# Substitutions in an antibody Fv against a helix-turn-helix protein

An arginine projecting from a helix was the most distinctive residue of the site on this target, a helix-turn-helix domain-containing protein from Intestinimonas. Both the heavy chain (HC) and light chain (LC) of the starting antibody reached it. All structures and binding outcomes described here were predicted computationally, and none was measured.

Target sequence: MSEGFLERLKRLRKARKLSQERLAEAIGISYSAYRRYESGERDMPLTVAVRLADLFQVSLDELAGRKG

Starting design: VH: QVQLVESGGGVVQPGRSLRLSCAASGFTFSDYGMHWVRQTPDRGLEWVAIIDANADDDFYADSVKGRFTISRDNYKNTLYLQMNSLRAEDTAVYFCARTLRGIPGVLTIGYWGQGTLVTVSS VL: DIQMTQSPSTLSASVGDRVTITCRASQSVLIFLAWYQQKPGKAPKLLIYKASNLQTGVPSRFSGSGSGTEFTLTISGLQPDDFVTYYCLQDLLGYTFGQGTKVEIK

Structure prediction before any mutation:
């Protein structure tokens, strides 16, 4: 995942006052897994990106930084 | 047993600053998220701030953002609230609080101190 | 910002009654709602977390239900110590307490 994507993800999470641990719990993955996705240590699966878009109530395009 | 003891409350004039402390014992402090919550008779409970276990994230209520700073010292097992530019509406009992569980956790506020009174009046 | 509307503000009941307190959120908080009891001069005490999970040491007469925007705390068979104040808290999107419900003896 690009640095731009990870920065956008972090911004969206913090704007909603979500800790990494709360967000992981809300989308049904481990805290350890979410930390690795947000830090860039592991590429995020599409299924996780969809759950994040749903939680944030944004489109997948907006989460990914695509103009639409 | 979890113990949270707040201190540093008192009477201050508007525009001044005050620093609250919360001494924690009975658990591994560095494993838990910590909160400040305040209460008045007329407004009830109002969440003020959280700092996570790793101090990577802190969040504030809009009413205090830019004026208050939450911090922690994991070596001293102490939580802090630096309150700047105090206003009359900041008058409240301030509670230190801990999340119910650590990592991986239930982040609900689980345990509370007994509170310290802050009075902002001229 | 999430607003939490707790009802009723005051509830009159007798020992042994079943009572229900409601919290409504301005938008979905999924299951991330907690209930607290507060006795006069004391700190709040956690009763229910994540909508329906009973905290250790809390009597089974307390139960919680709901998801999304509407949640209830039910007390089955009120005891003398239960005539105190109750608060809900949403903790998904920031942290927002309800205004509280005082349970009074009739």
């Amino acid at each position: 995942m690009s640095e731009g994507f990870l920065e956008r993800l972090k911004r969206l999470r913090k704007a909603r006052k979500l800790s990494q641990e709360r967000l992981a719990e809300a989308i049904g993955i481990s805290y350890s897994a979410y930390r690795r996705y947000e830090s860039g240590e592991r590429d995020m699966p599409l299924t996780v990106a969809v759950r994040l878009a749903d939680l944030f109530q944004v489109s997948l395009d907006e989460l990914a930084g695509r103009k639409g | 047993q979890v113990q949270l003891v707040e201190s540093g409350g008192g009477v201050v004039q508007p525009g001044r600053s005050l620093r609250l402390s919360c001494a924690a014992s009975g658990f591994t402090f560095s494993d838990y998220g910590m909160h400040w919550v305040r209460q008045t008779p007329d407004r009830g409970l109002e969440w003020v701030a959280i700092i996570d276990a790793n101090a990577d994230d802190d969040f504030y209520a809009d009413s205090v953002k830019g004026r208050f700073t939450i911090s922690r010292d994991n070596y001293k097992n102490t939580l802090y609230l630096q309150m700047n530019s105090l206003r009359a509406e900041d008058t409240a009992v301030y509670f230190c609080a801990r999340t119910l569980r650590g990592i991986p956790g239930v982040l609900t506020i689980g345990y509370w101190g007994q509170g310290t009174l802050v009075t902002v009046s001229s | 910002d999430i607003q939490m509307t707790q009802s009723p503000s005051t509830l009159s009941a007798s020992v042994g009654d079943r009572v229900t307190i409601t919290c409504r959120a301005s938008q979905s908080v999924l299951i991330f709602l907690a209930w607290y009891q507060q006795k006069p001069g004391k700190a709040p005490k956690l009763l229910i977390y994540k909508a329906s999970n009973l905290q250790t040491g809390v009597p089974s007469r307390f139960s919680g239900s709901g998801s999304g925007t509407e949640f209830t705390l039910t007390i089955s068979g009120l005891q003398p110590d239960d005539f105190v104040t109750y608060y809900c808290l949403q903790d998904l999107l920031g942290y927002t307490f309800g205004q509280g419900t005082k349970v009074e003896i009739k």

Numbering is sequential along each chain, and residues without an HC or LC label belong to the target, including that arginine, Arg22.

## Tyrosine in place of LC Gly94

In the first round, tyrosine in place of LC Gly94 greatly reduced predicted binding. The glycine, in CDR-L3, had only grazed Arg16 and Lys17. The variant could not be placed reliably, perhaps because there was no room for a ring.

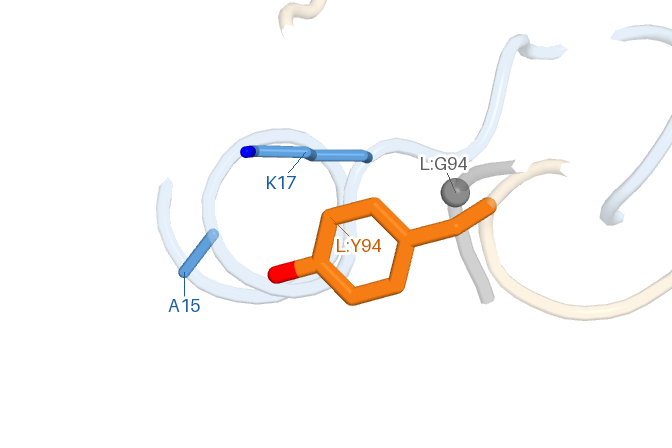
Tyrosine (orange, new) in place of LC Gly94 (gray, old), with target Ala15 and Lys17 in blue. Throughout, dashed lines are the polar contacts of just the one model drawn; the text counts only contacts that most of the models share.

## Proline in place of HC Gly102, threonine in place of LC Asn53

Predicted binding was essentially unchanged by proline at HC 102 with threonine at LC 53. The glycine had brushed Glu21, while the asparagine and both replacements lacked steady target contacts. Neither substitution was kept.

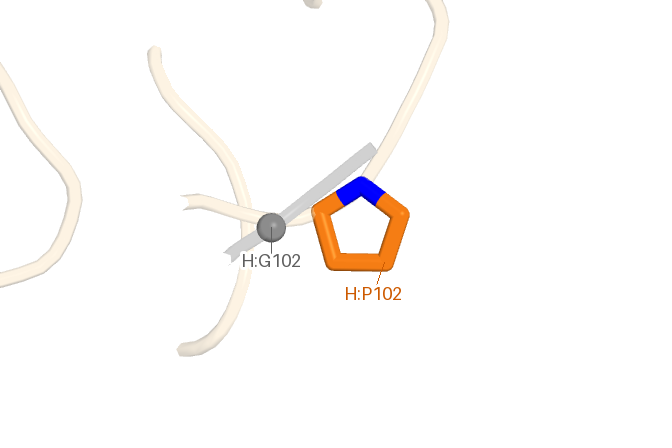
Proline in place of HC Gly102, with no target residue near enough to draw.

## Tyrosine in place of LC Asp91

The design with tyrosine at LC 91 ranked far lower. The CDR-L3 aspartate had held Arg22 through a salt bridge and a backbone hydrogen bond. No dependable pose emerged, and either lost charge or added bulk could have been responsible.

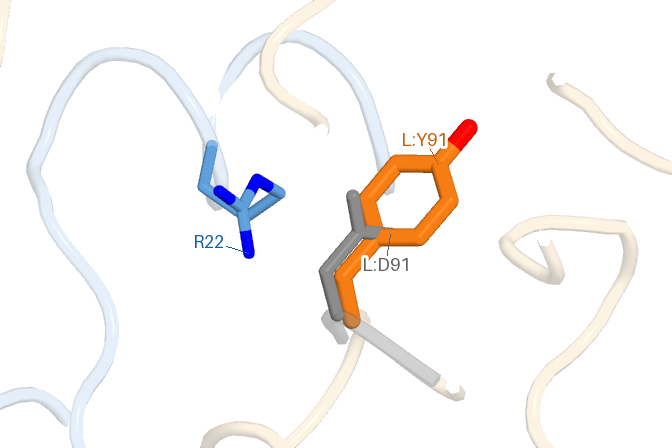
Tyrosine in place of LC Asp91, beside Arg22.

## Leucine in place of LC Phe32

Leucine at LC 32 gave a poorer predicted binder. The CDR-L1 phenylalanine had lain across Arg22, Glu25 and Ala26, whereas leucine reached only Ala26, suggesting that this helix face suited a broad ring. Elsewhere, LC Asp91 gained packing against Arg22, and HC Asp57 lost its salt bridge to Lys14.

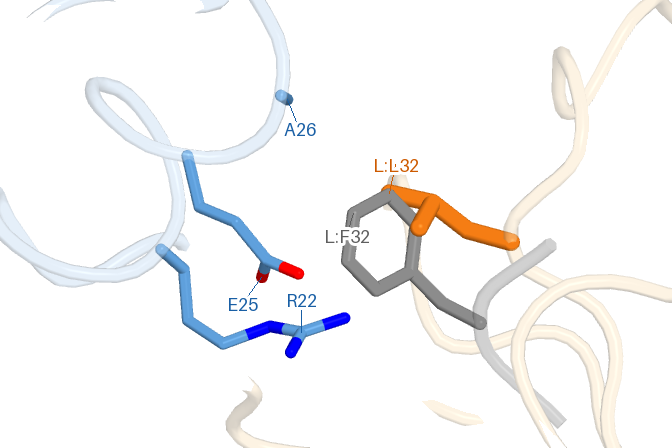
Leucine in place of LC Phe32, with Arg22, Glu25 and Ala26.

## Histidine in place of HC Phe59

Predicted affinity was lower with histidine at HC 59. The phenylalanine, in CDR-H2, had covered Lys14 and the loop residues Lys17, Leu18 and Ser19. A smaller, more polar ring may have suited that surface less, but the variant's pose was too uncertain to tell.

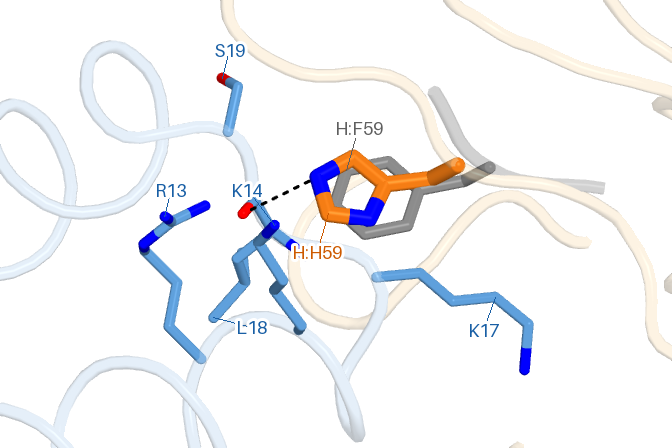
Histidine in place of HC Phe59, near Lys14, Lys17, Leu18 and Ser19.

## Serine in place of HC Ile103

Serine at HC 103 greatly improved predicted binding. In CDR-H3, the isoleucine had rested against Tyr31, and serine instead hydrogen-bonded to Glu21, already a partner of the HC Gly105 backbone. A hydroxyl for that carboxylate was apparently worth more than the hydrophobic contact. This variant replaced the starting sequence as the working design.

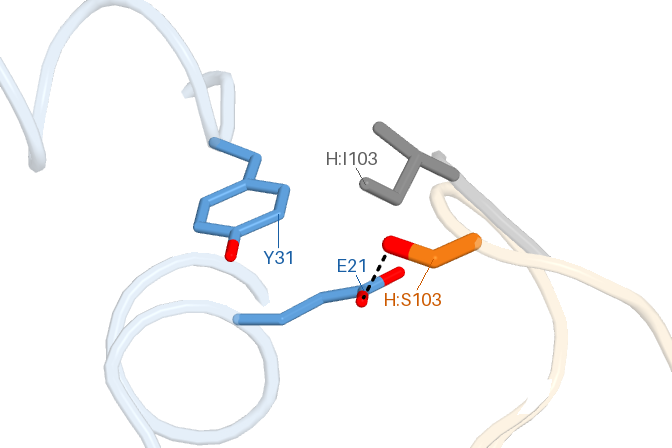
Serine in place of HC Ile103, with Glu21 and Tyr31.

## Alanine in place of LC Leu30, phenylalanine in place of LC Gly94

Together, alanine at LC 30 and phenylalanine at LC 94 ranked far below the working design. The leucine had only skimmed Ala26 and Leu55, but the glycine now shared a backbone-to-backbone hydrogen bond with Arg16. The variant had no trustworthy pose. The earlier tyrosine result suggested crowding at LC 94, although the alanine's effect was not separated.

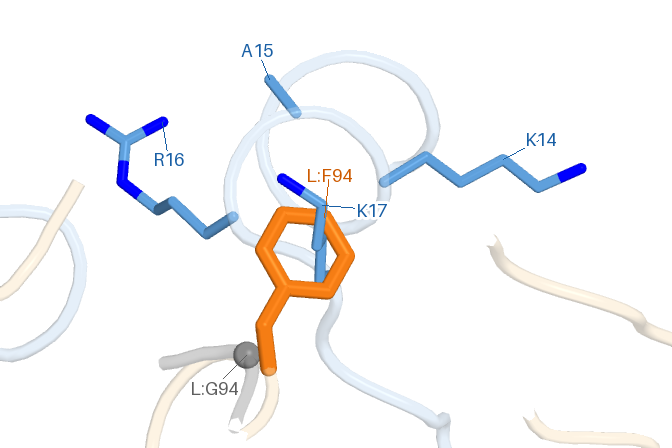
Phenylalanine in place of LC Gly94, overlaid on the earlier design's pose, near Lys14, Ala15, Arg16 and Lys17.

## Leucine in place of LC Phe32, with HC Ser103 present

On the new working design, leucine at LC 32 sharply reduced predicted binding. Its packing again shrank to Ala26, while HC Trp47 lost contact with Lys17 and LC Leu92 with Arg22. Gains elsewhere, including backbone hydrogen bonds from HC Tyr60 to Lys17 and HC Leu107 to Arg22, evidently did not compensate.

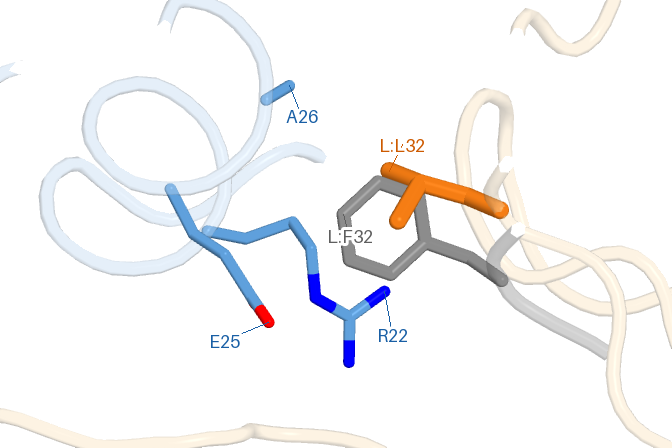
Leucine in place of LC Phe32, beside Arg22, Glu25 and Ala26.

## Asparagine in place of HC Asp57, isoleucine in place of HC Leu107

With asparagine at HC 57 and isoleucine at HC 107, the antibody was predicted to bind much more weakly. The neutral amide gave up the aspartate's salt bridges to Arg13 and Lys14. Isoleucine, which branches nearer the backbone than leucine, kept Arg22 but lost Glu21. Either loss could have mattered.

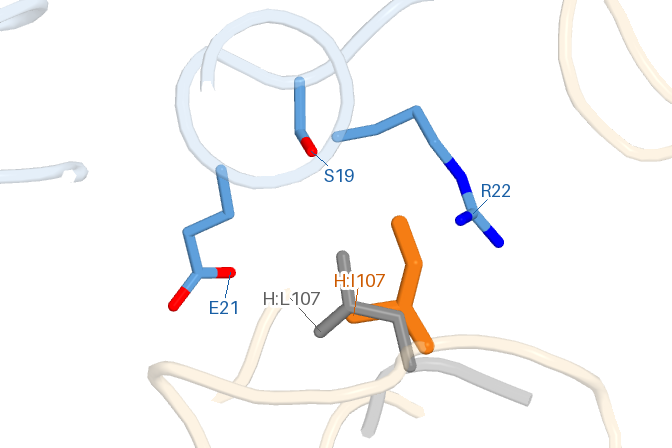
Isoleucine in place of HC Leu107, with Ser19, Glu21 and Arg22.

## Asparagine in place of HC Leu107, isoleucine in place of LC Leu30

Pairing asparagine at HC 107 with isoleucine at LC 30 lowered predicted affinity. Asparagine exchanged the leucine's packing against Glu21 and Arg22 for a hydrogen bond to Ser19. The isoleucine settled against Ala26, and HC Pro104 against Tyr31. The lost packing may have outweighed these gains, though neither substitution was tested alone.

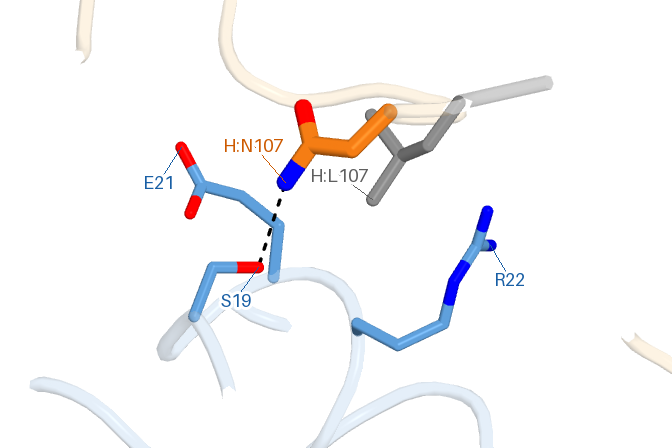
Asparagine in place of HC Leu107, with Ser19, Glu21 and Arg22.

## Histidine in place of HC Phe59, with HC Ser103 present

This time, histidine at HC 59 made a far poorer predicted binder. It retained the phenylalanine's contacts with Lys14, Lys17 and Leu18 and added a hydrogen bond to the Leu18 backbone, so the contacts did not explain the result. Burying a polar ring may have been costly.

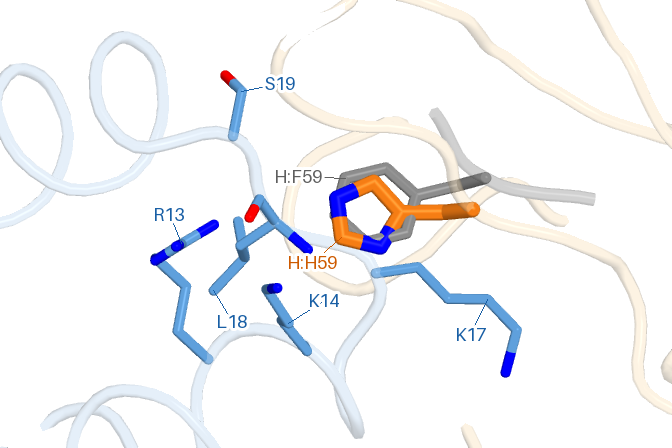
Histidine in place of HC Phe59, beside Lys14, Lys17 and Leu18.

## Valine in place of LC Leu93

The variant carrying valine at LC 93 ranked lower. The CDR-L3 leucine had spanned Arg16 and Leu18, but valine touched only Arg16, probably being too short to reach the hydrophobic partner.

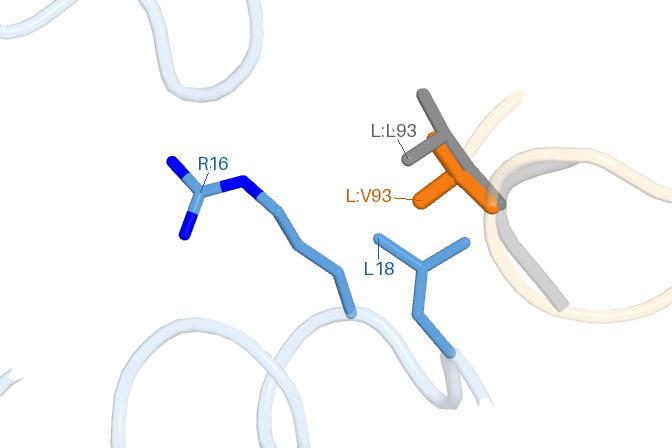
Valine in place of LC Leu93, with Arg16 and Leu18.

## Tyrosine in place of LC Lys50

Predicted affinity was higher with tyrosine at LC 50. The CDR-L2 lysine had formed a salt bridge with Glu25, whereas tyrosine both hydrogen-bonded to that glutamate and packed against it. The added surface plausibly offered more than the ion pair. Tyrosine joined HC Ser103 in the working design.

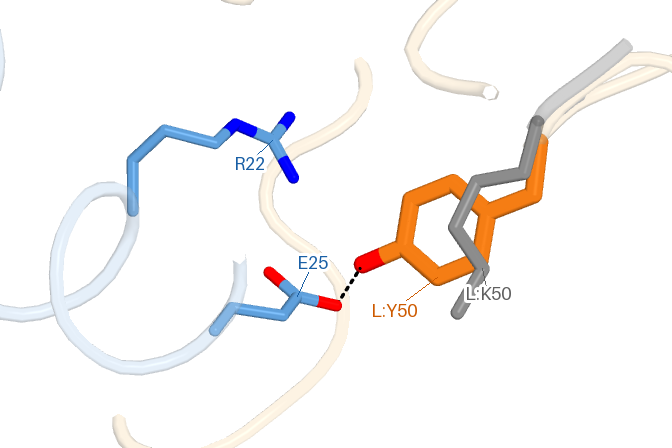
Tyrosine in place of LC Lys50, with Arg22 and Glu25.

## Leucine in place of LC Asp91

Predicted binding was much reduced by leucine at LC 91. It kept the backbone hydrogen bond to Arg22 and lay against it, but the salt bridge disappeared, and LC Leu92 shifted from Arg22 to Leu55. Taken with the tyrosine tried here, this implied a need for negative charge.

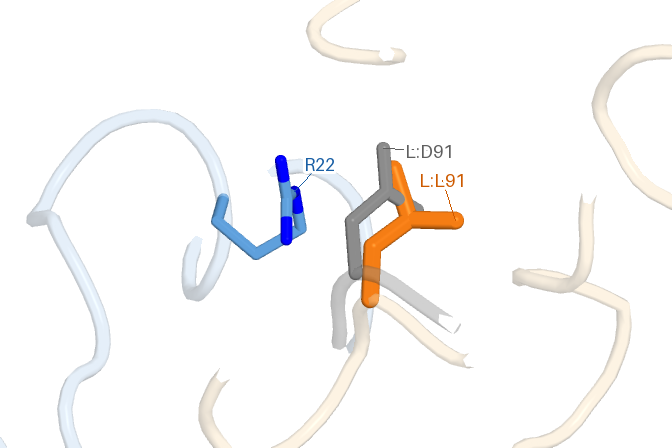
Leucine in place of LC Asp91, beside Arg22.

## Tryptophan in place of HC Phe59, aspartate in place of HC Leu107

The combination of tryptophan at HC 59 and aspartate at HC 107 ranked far lower. The phenylalanine had covered Lys14, Lys17 and Leu18, and the leucine Glu21 and Arg22. An oversized ring or repulsion from Glu21 was conceivable, but the modelled complex was too uncertain to support either explanation.

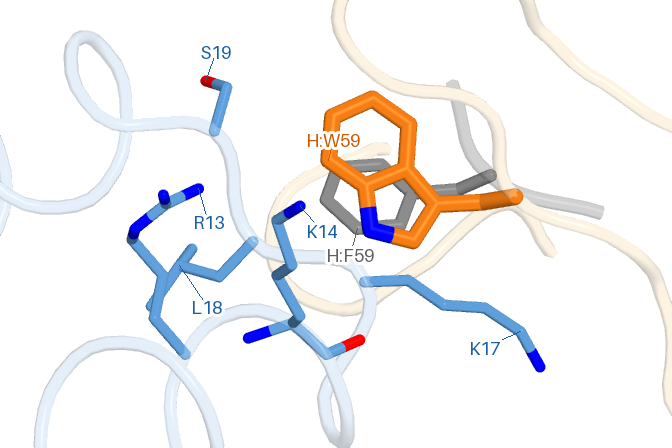
Tryptophan in place of HC Phe59, near Lys14, Lys17 and Leu18.

## Glutamate in place of LC Asp91, methionine in place of LC Leu93

The antibody with glutamate at LC 91 and methionine at LC 93 was predicted to bind more tightly. Glutamate preserved the aspartate's bonds to Arg22, while the longer, flexible methionine kept Arg16 and Leu18 and also reached Leu55. HC Phe59 regained Ser19, and the backbone hydrogen bond of LC Gly94 moved from Arg16 to Lys17. Both substitutions were carried forward, although this round alone could not apportion the gain.

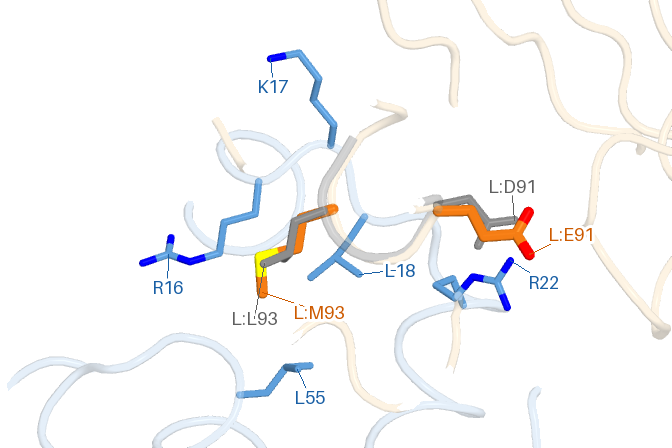
Glutamate in place of LC Asp91 and methionine in place of LC Leu93, with Arg16, Leu18, Arg22 and Leu55.

## Aspartate in place of LC Glu91

Restoring aspartate at LC 91 left predicted binding about the same. Either acid made the same bonds to Arg22, although LC Tyr50 lost a hydrogen bond to that arginine. The previous gain therefore probably came mainly from methionine. The working design retained glutamate.

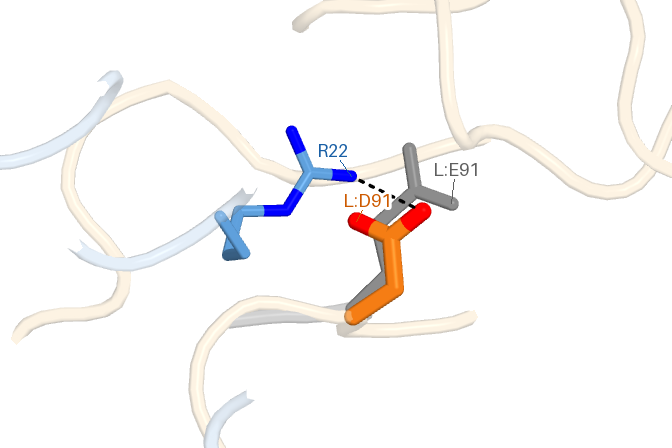
Aspartate in place of LC Glu91, beside Arg22.

## The final design and the target's preferences

The best design carried HC Ser103, LC Tyr50, LC Glu91 and LC Met93. It ranked far higher than the start, and its interface was modelled with confidence.

Final design: VH: QVQLVESGGGVVQPGRSLRLSCAASGFTFSDYGMHWVRQTPDRGLEWVAIIDANADDDFYADSVKGRFTISRDNYKNTLYLQMNSLRAEDTAVYFCARTLRGSPGVLTIGYWGQGTLVTVSS VL: DIQMTQSPSTLSASVGDRVTITCRASQSVLIFLAWYQQKPGKAPKLLIYYASNLQTGVPSRFSGSGSGTEFTLTISGLQPDDFVTYYCLQELMGYTFGQGTKVEIK

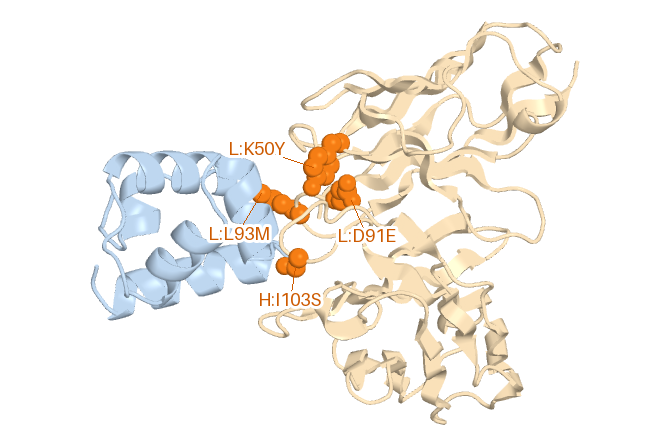
The final complex, with the target pale blue, the binder pale orange and side chains differing from the start as orange spheres.

The predictions favored surrounding Arg22 with an acid of either length at LC 91, an aromatic ring at LC 32 and probably leucine at HC 107, which was replaced only in paired substitutions. For the neighboring glutamates they preferred hydroxyl groups, from HC Ser103 for Glu21 and LC Tyr50 for Glu25. Around Leu18 they favored nonpolar cover, with phenylalanine at HC 59 and a side chain at LC 93 long enough to reach Leu55. HC Asp57, HC Asp62 and LC Asp1 complemented the basic Arg13, Lys14 and Lys17, though their individual contributions were not tested.

The changes to avoid, on these predictions, were aromatic bulk in place of LC Gly94, a neutral residue at LC 91, histidine at HC 59, and smaller side chains at LC 32 or LC 93. An added hydrogen bond did not by itself assure better predicted binding.